# Nanobody design against a bacterial four helix bundle protein

Target, a bacterial four helix bundle protein: MMDEKDNLIVAKSYQFALMIIELYKFLSDNKREYVLSKQLLRSGTSIGANVDEAQAAISKKDFVSKMSIASKEARESKYWLLLLKDSGYIDNNKSKVKVLLHEIDSIIKILTSIVKTGQNNGK

Starting nanobody, numbered sequentially along the chain: QVQLVESGGGLVQAGGSLRLSCAASGYTSSIHIAGWFRQAPGKEREGVAAMYFGTGSALYADSVKGRFTISRDKGKNTVYLQMDSLKPEDTATYYCAAVLKSPGSLISLHWGQGTQVTVSS

This is the structural model for those sequences.
Amino acid sequence: MMDEKDNLIVAKSYQFALMIIELYKFLSDNKREYVLSKQLLRSGTSIGANVDEAQAAISKKDFVSKMSIASKEARESKYWLLLLKDSGYIDNNKSKVKVLLHEIDSIIKILTSIVKTGQNNGK
Amino acid sequence: QVQLVESGGGLVQAGGSLRLSCAASGYTSSIHIAGWFRQAPGKEREGVAAMYFGTGSALYADSVKGRFTISRDKGKNTVYLQMDSLKPEDTATYYCAAVLKSPGSLISLHWGQGTQVTVSS
């Protein structure tokens, strides 16, 4: 079931999860922010969990289902990141924030493509 | 009330091996993802290895691939880091982190206190 897009999304979603874990620690320790950051922690680490489970999918329909859930979690993660940025909890001047926002956009695009491809191949 | 306790750090000569362990204590839910991070003095903390507990799939930083192995004991909520072929640049404080997921989608992140690894040449 694995191709180049599947390998890429596995690596990117893991790296994203690690970045979210570090961001949560920063927000909780330095900003005492626990509400938005906890939502981001859940959604951001769930992207990779669903991508990873999709690698063991029992059917193409199951694979597409898992990747669709990952896509939903990625869009939710972007929402929480933007809310944290626009409310002033993360500093837009830091290069790591710009990288994080760029990575979630890339993840969303890759997952959207995987889901569309999987839905078409189900014929 | 969840505590992560690292052990296994110490002083070792270059080329040597150490095995770190991280045990969750207290009332714990299922670990969702766990990993090892390290921080050398004057440097930013970096991810070293991580594992999703559902599948056991692991990811490694490029600098440690082939030398470090993350593993788990699923029954004991314990994460291990086997470190082989250690180099002086591996000298750092090593922290474990675990994201726990309980029924009802409650999620929490826990960090250990850190264990020192010093690799001498």

All structures and outcomes here came from computation, and no affinity was measured.

## CDR2 near target Y14

Trial 1 mutated the binder's Y to W at position 52, in CDR2, and predicted binding was stronger. The tyrosine had rested against target Y14, G48 and A49 and hydrogen bonded to the backbone of T45. Tryptophan gave up that bond and the Y14 contact but spread across target A17, T45, G48, A49 and D52. Small residues leave room for a broad ring, which probably explains the gain. Binder L59 also took over from S57 in making a backbone hydrogen bond with target Y14. This design became the incumbent.

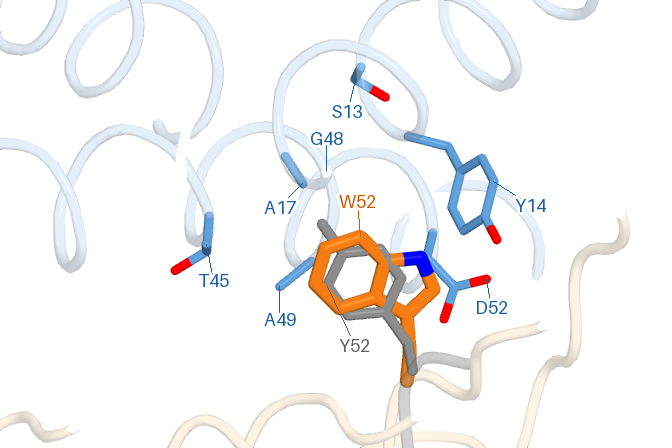
Y to W at position 52 near target A17, T45, G48, A49 and D52, with the old side chain gray, the new one orange and target residues blue. In every panel, a dashed line is a polar contact in that particular model; only those that persist from model to model count as bonds in the text.

In trial 2, L to I at position 59 of CDR2 was predicted to impair binding severely. Besides its backbone hydrogen bond, the leucine had lain against target Y14, whereas the variant could not be placed reliably on the target. Isoleucine branches closer to the backbone and may fit poorly beside that ring. The mutation was dropped.

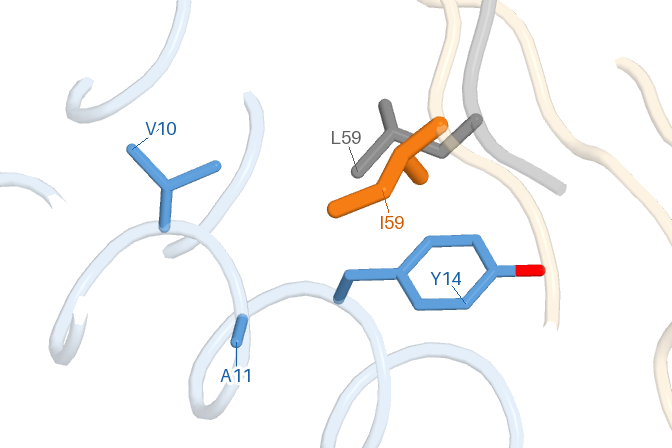
L to I at position 59, with target V10, A11 and Y14.

## The CDR loops around target I21, L41 and R42

Trial 3 combined I to F at position 33 in CDR1, W to F at position 52 and I to R at position 107 in CDR3. Predicted affinity was much lower, and no dependable complex emerged. Binder I33 had only grazed target I21, while I107 had sat against target K38, L41 and R42. A smaller ring at 52 or a positive charge beside K38 and R42 could each be costly, but their effects were not separated. None was kept.

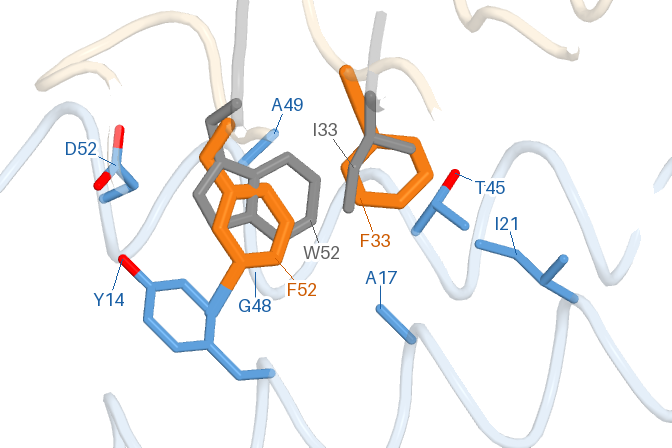
W to F at position 52 and I to F at position 33, with target residues including Y14, I21, T45 and A49.

Trial 4 made three CDR3 mutations: S to E at position 105, I to H at position 107 and L to F at position 109. The modelled interface deteriorated sharply, leaving the binder's placement uncertain. Binder S105 had been at the fringe of target R42, and L109 had nestled against target I21 and Y24. Rigid rings may have fitted badly where the aliphatic I107 and L109 had been, though no single cause could be identified. The incumbent stayed.

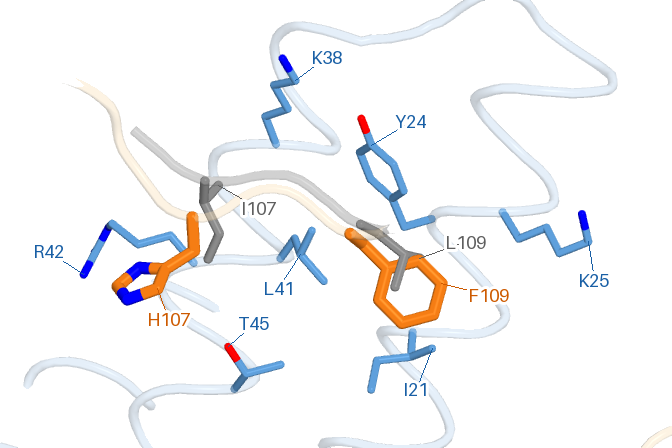
I to H at position 107 and L to F at position 109, laid onto the earlier design's pose, with target I21, Y24, K38, L41 and R42.

With I to V at position 107, S to R at position 108 and L to R at position 109, trial 5 gave weaker predicted binding. The nanobody adopted a different pose. Binder V107 only brushed target V10, R108 lay against target N7, and R109 hydrogen bonded with target N7 and Q55 instead of covering I21 and Y24. The added positive charges may have suited the region near target K38 and R42 poorly. The variant was set aside.

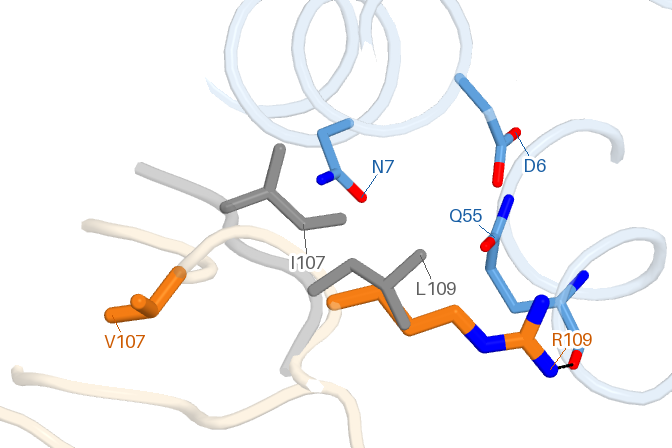
L to R at position 109 and I to V at position 107, with the old binder laid onto the new pose near target D6, N7 and Q55.

Trial 6 tested S to Y at position 108 alone, a mutation expected to reduce affinity greatly. The serine had made only glancing contact with target L41, and the tyrosine variant yielded no trustworthy pose. The loop may lack room for a large side chain here, although the contacts did not establish this. Serine was retained.

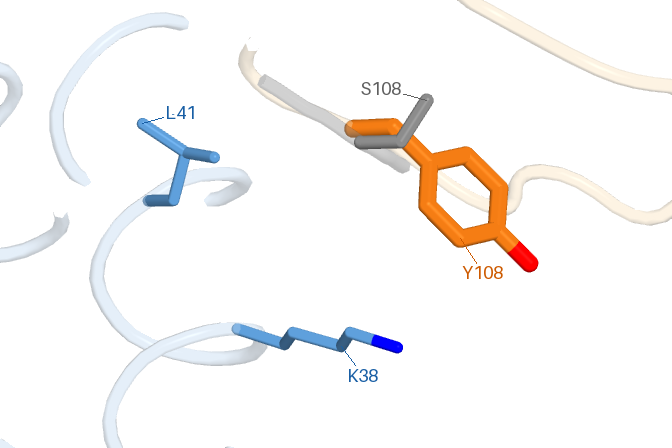
S to Y at position 108, with target K38 and L41.

## CDR2 near target D52 and E53

Predicted affinity was higher in trial 7, which changed T to R at position 55 of CDR2. The threonine had hydrogen bonded to target D52 and touched D52 and E53. Arginine formed a salt bridge with D52, hydrogen bonded to its backbone and reached target A56. A long, positive side chain appeared well matched to this acidic patch, and the mutation was carried forward.

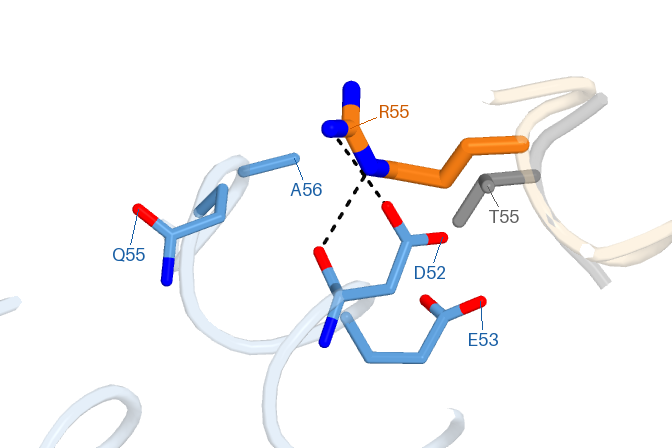
T to R at position 55, with target D52, E53, Q55 and A56.

Trial 8 paired G to R at position 54 with I to V at position 107, and the modelled interface improved. Where glycine had scarcely reached target E53, arginine lay along it and formed a salt bridge. Binder R55 also settled against target D52 and E53. V107 kept the contacts with target L41 and R42 and now met K38 through a backbone hydrogen bond. The new charge pair was a plausible source of the gain, but neither mutation was tested alone. Both entered the incumbent.

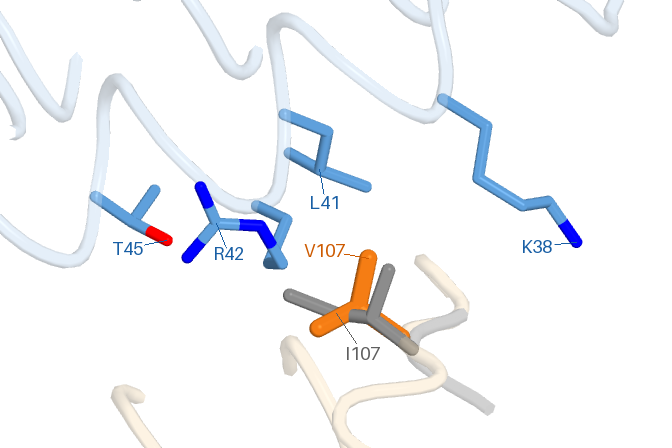
I to V at position 107, with target K38, L41, R42 and T45.

In trial 9, R to K at position 54 left predicted binding essentially unchanged. Lysine preserved both the close contact and the salt bridge with target E53, although binder R55 lost its contact with that residue. Either positive side chain seemed to serve, and the incumbent kept arginine.

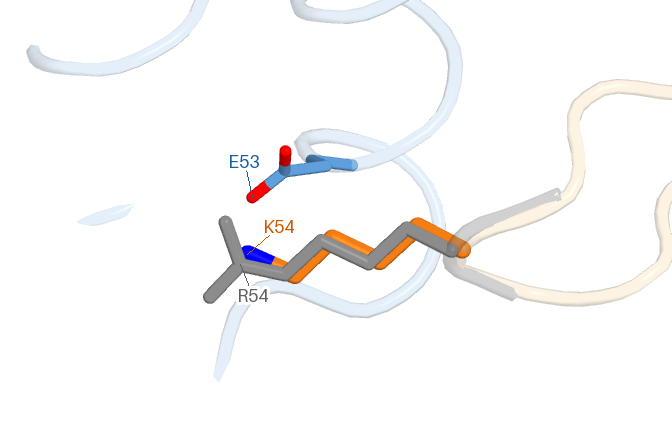
R to K at position 54, with target E53.

Trial 10 changed H to K at position 32 in CDR1 and reverted R to T at position 55. Predicted binding was far weaker. The histidine had hydrogen bonded to both the side chain and backbone of target T45, while lysine still touched T45 but bonded to S46 instead. T55 kept a hydrogen bond to target D52 without the salt bridge, and binder W52 lost contact with target T45. Trial 7 suggested that the reversion accounted for part of the loss, leaving the share of K32 unknown. Both were discarded.

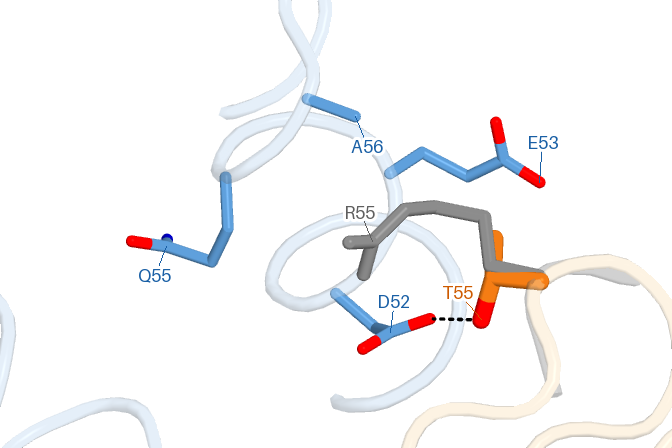
R to T at position 55, with target D52, E53, Q55 and A56.

## Contacts around target Y14, K38 and R42

Trial 11 introduced A to G at position 50 and F to W at position 53 in CDR2, with L to D at position 106 in CDR3. The set was expected to enhance affinity. G50 kept the backbone hydrogen bond to target Y14 but lost alanine's side-chain contact, and binder I33 now leaned on that ring. Binder L59 gained contact with target V10 and lost its hydrogen bond to Y14. Neither residue at binder position 53 engaged the target steadily. D106 formed a salt bridge with target K38, where leucine had made no lasting contact. That bridge and the extra room near Y14 may both have helped, and all three mutations were adopted.

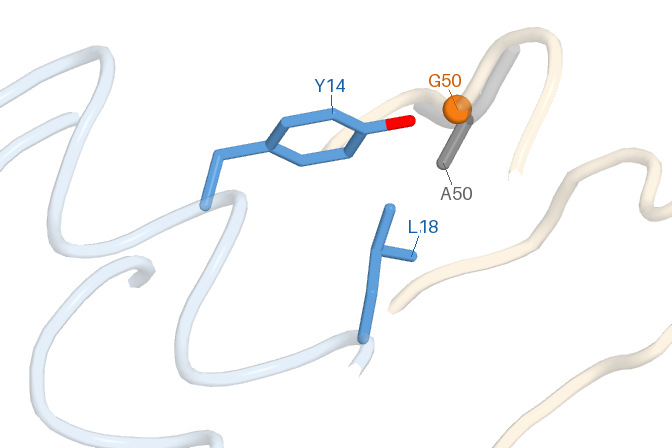
A to G at position 50, with target Y14 and L18.

Trial 12, S to Y at position 105 in CDR3, made no appreciable difference to predicted affinity. Tyrosine rested against target R42, which serine had only skimmed. The added contact evidently brought little net benefit, and serine stayed.

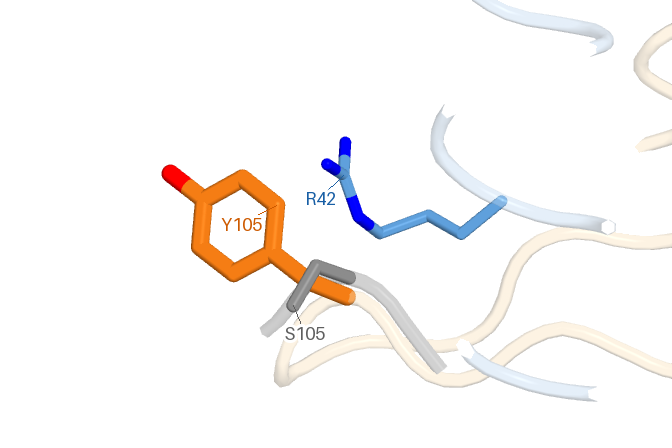
S to Y at position 105, with target R42.

Together, I to L at position 33 and R to Y at position 54 were predicted to impair binding heavily in trial 13. L33 left target Y14 and made only faint contact with A17 and I21. Y54 still lay against target E53 but could not form a salt bridge. The bridge from binder framework R45 to target E22 also disappeared. Any of these losses could have contributed, and the incumbent stood.

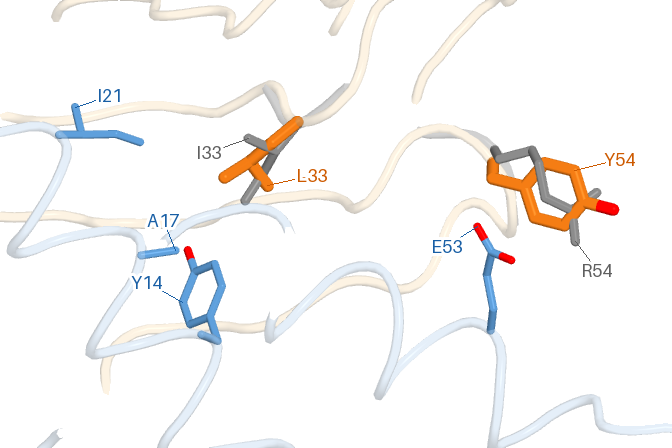
I to L at position 33 and R to Y at position 54, with target Y14, A17, I21 and E53.

Trial 14 changed G to D at position 50, and the modelled interface deteriorated markedly. Aspartate added a hydrogen bond to target Y14 and pressed against Y14 and L18. However, binder I33 lost contact with Y14, H32 lost its bond to the backbone of target T45, and binder R45 lost its bridge to target E22. Burying a charge in a hydrophobic spot that had accommodated alanine and glycine probably cost more than the new contacts returned. Glycine was retained.

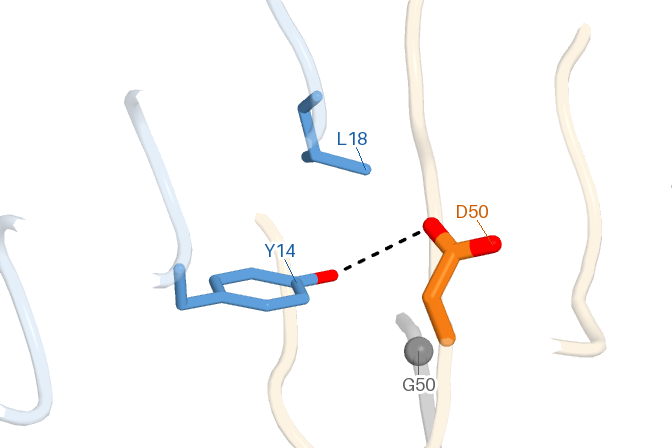
G to D at position 50, with target Y14 and L18.

## Target I21, Y24 and the acidic patch

Predicted affinity was far lower after trial 15, which combined I to T at position 33 with R to L at position 55. Unlike isoleucine against target Y14, T33 had no stable partner. L55 touched target E53 but gave up the bonds to D52. Binder H32 also lost its hydrogen bonds to target T45, and binder R45 its bridge to target E22. The result fitted a preference for positive charge at 55, without isolating it. Neither mutation was kept.

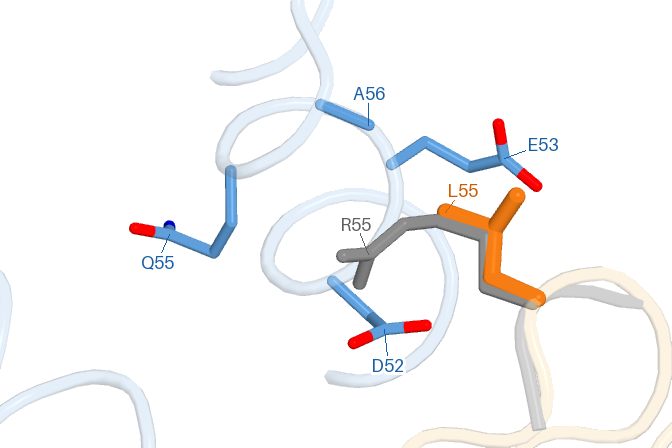
R to L at position 55, with target D52, E53, Q55 and A56.

In trial 16, L to E at position 109 left predicted binding about level. Glutamate still lay against target I21 and Y24, presumably through its carbon chain, and added a hydrogen bond to the backbone of K25. An unfavorable approach between binder R45 and target K25 went away, but so did the contacts of binder I33 with target Y14 and binder L59 with target V10. These changes may have cancelled out, and leucine stayed.

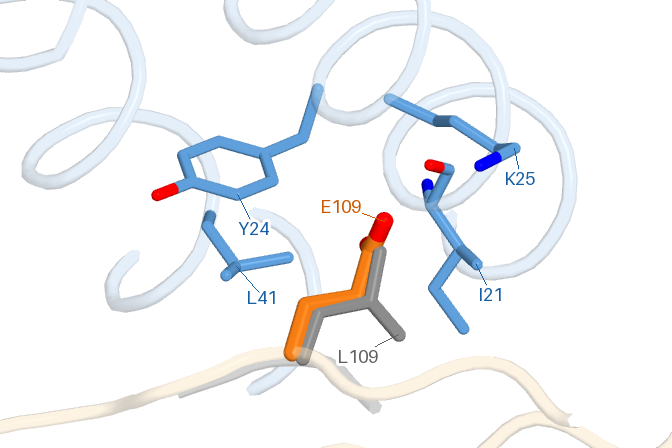
L to E at position 109, with target I21, Y24, K25 and L41.

Trial 17 made three CDR3 mutations: V to A at position 99, D to Y at position 106 and L to I at position 109. They were expected to reduce affinity substantially. A99 no longer reached target I21, Y106 lost the salt bridge to target K38, and binder R45 again lost its bridge to target E22. I109 kept target I21 and Y24 and added L41, so the other two mutations seemed the likelier causes. The incumbent was unchanged.

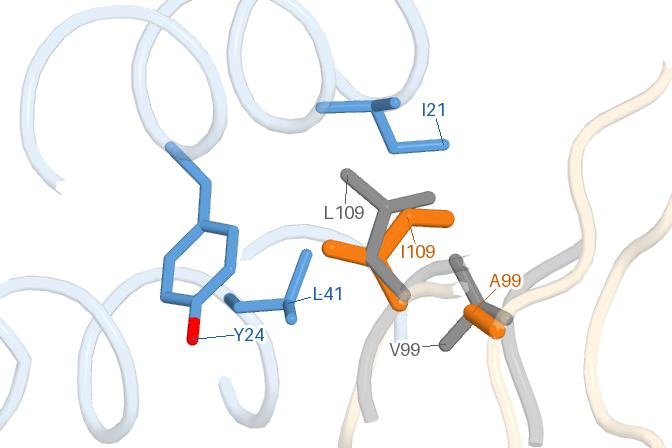
L to I at position 109 and V to A at position 99, with target I21, Y24 and L41.

## What the target wants from a binder

The best design came from trial 11, with far stronger predicted binding than the starting nanobody and a confidently modelled interface. It carried G50, W52, W53, R54, R55, D106 and V107.

Its sequence: QVQLVESGGGLVQAGGSLRLSCAASGYTSSIHIAGWFRQAPGKEREGVAGMWWRRGSALYADSVKGRFTISRDKGKNTVYLQMDSLKPEDTATYYCAAVLKSPGSDVSLHWGQGTQVTVSS

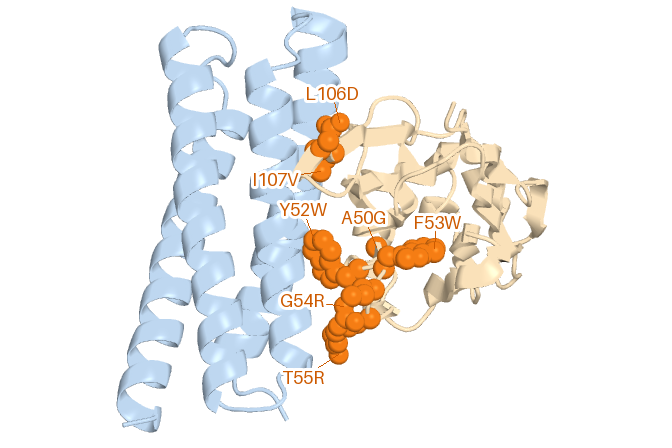
The whole final complex, with the target pale blue, the binder pale orange and side chains that differ from the start as orange spheres.

The predictions favored tryptophan at binder position 52, over the small residues around target G48 and A49, and positive charge facing target D52 and E53: arginine at 55 and arginine or lysine at 54. Near target Y14 they favored a very small residue at 50, leucine at 59 and probably isoleucine at 33. Aspartate at 106 facing target K38 and valine at 107 against L41 and R42 also fitted, though both arrived with other mutations.

The favored design kept binder H32 bonded to target T45, and binder F37, V99, L109 and W111 around target I21. Its framework E44 and R45 paired with target K96 and E22. Binder position 105 tolerated tyrosine and 109 tolerated glutamate, without predicted gain.

The clearest things to avoid were aspartate at 50, isoleucine at 59 and tyrosine at 108. On evidence from combined mutations, the predictions also disfavored adding positive charge at 107 to 109, shortening V99, or removing the charges at 54, 55 and 106.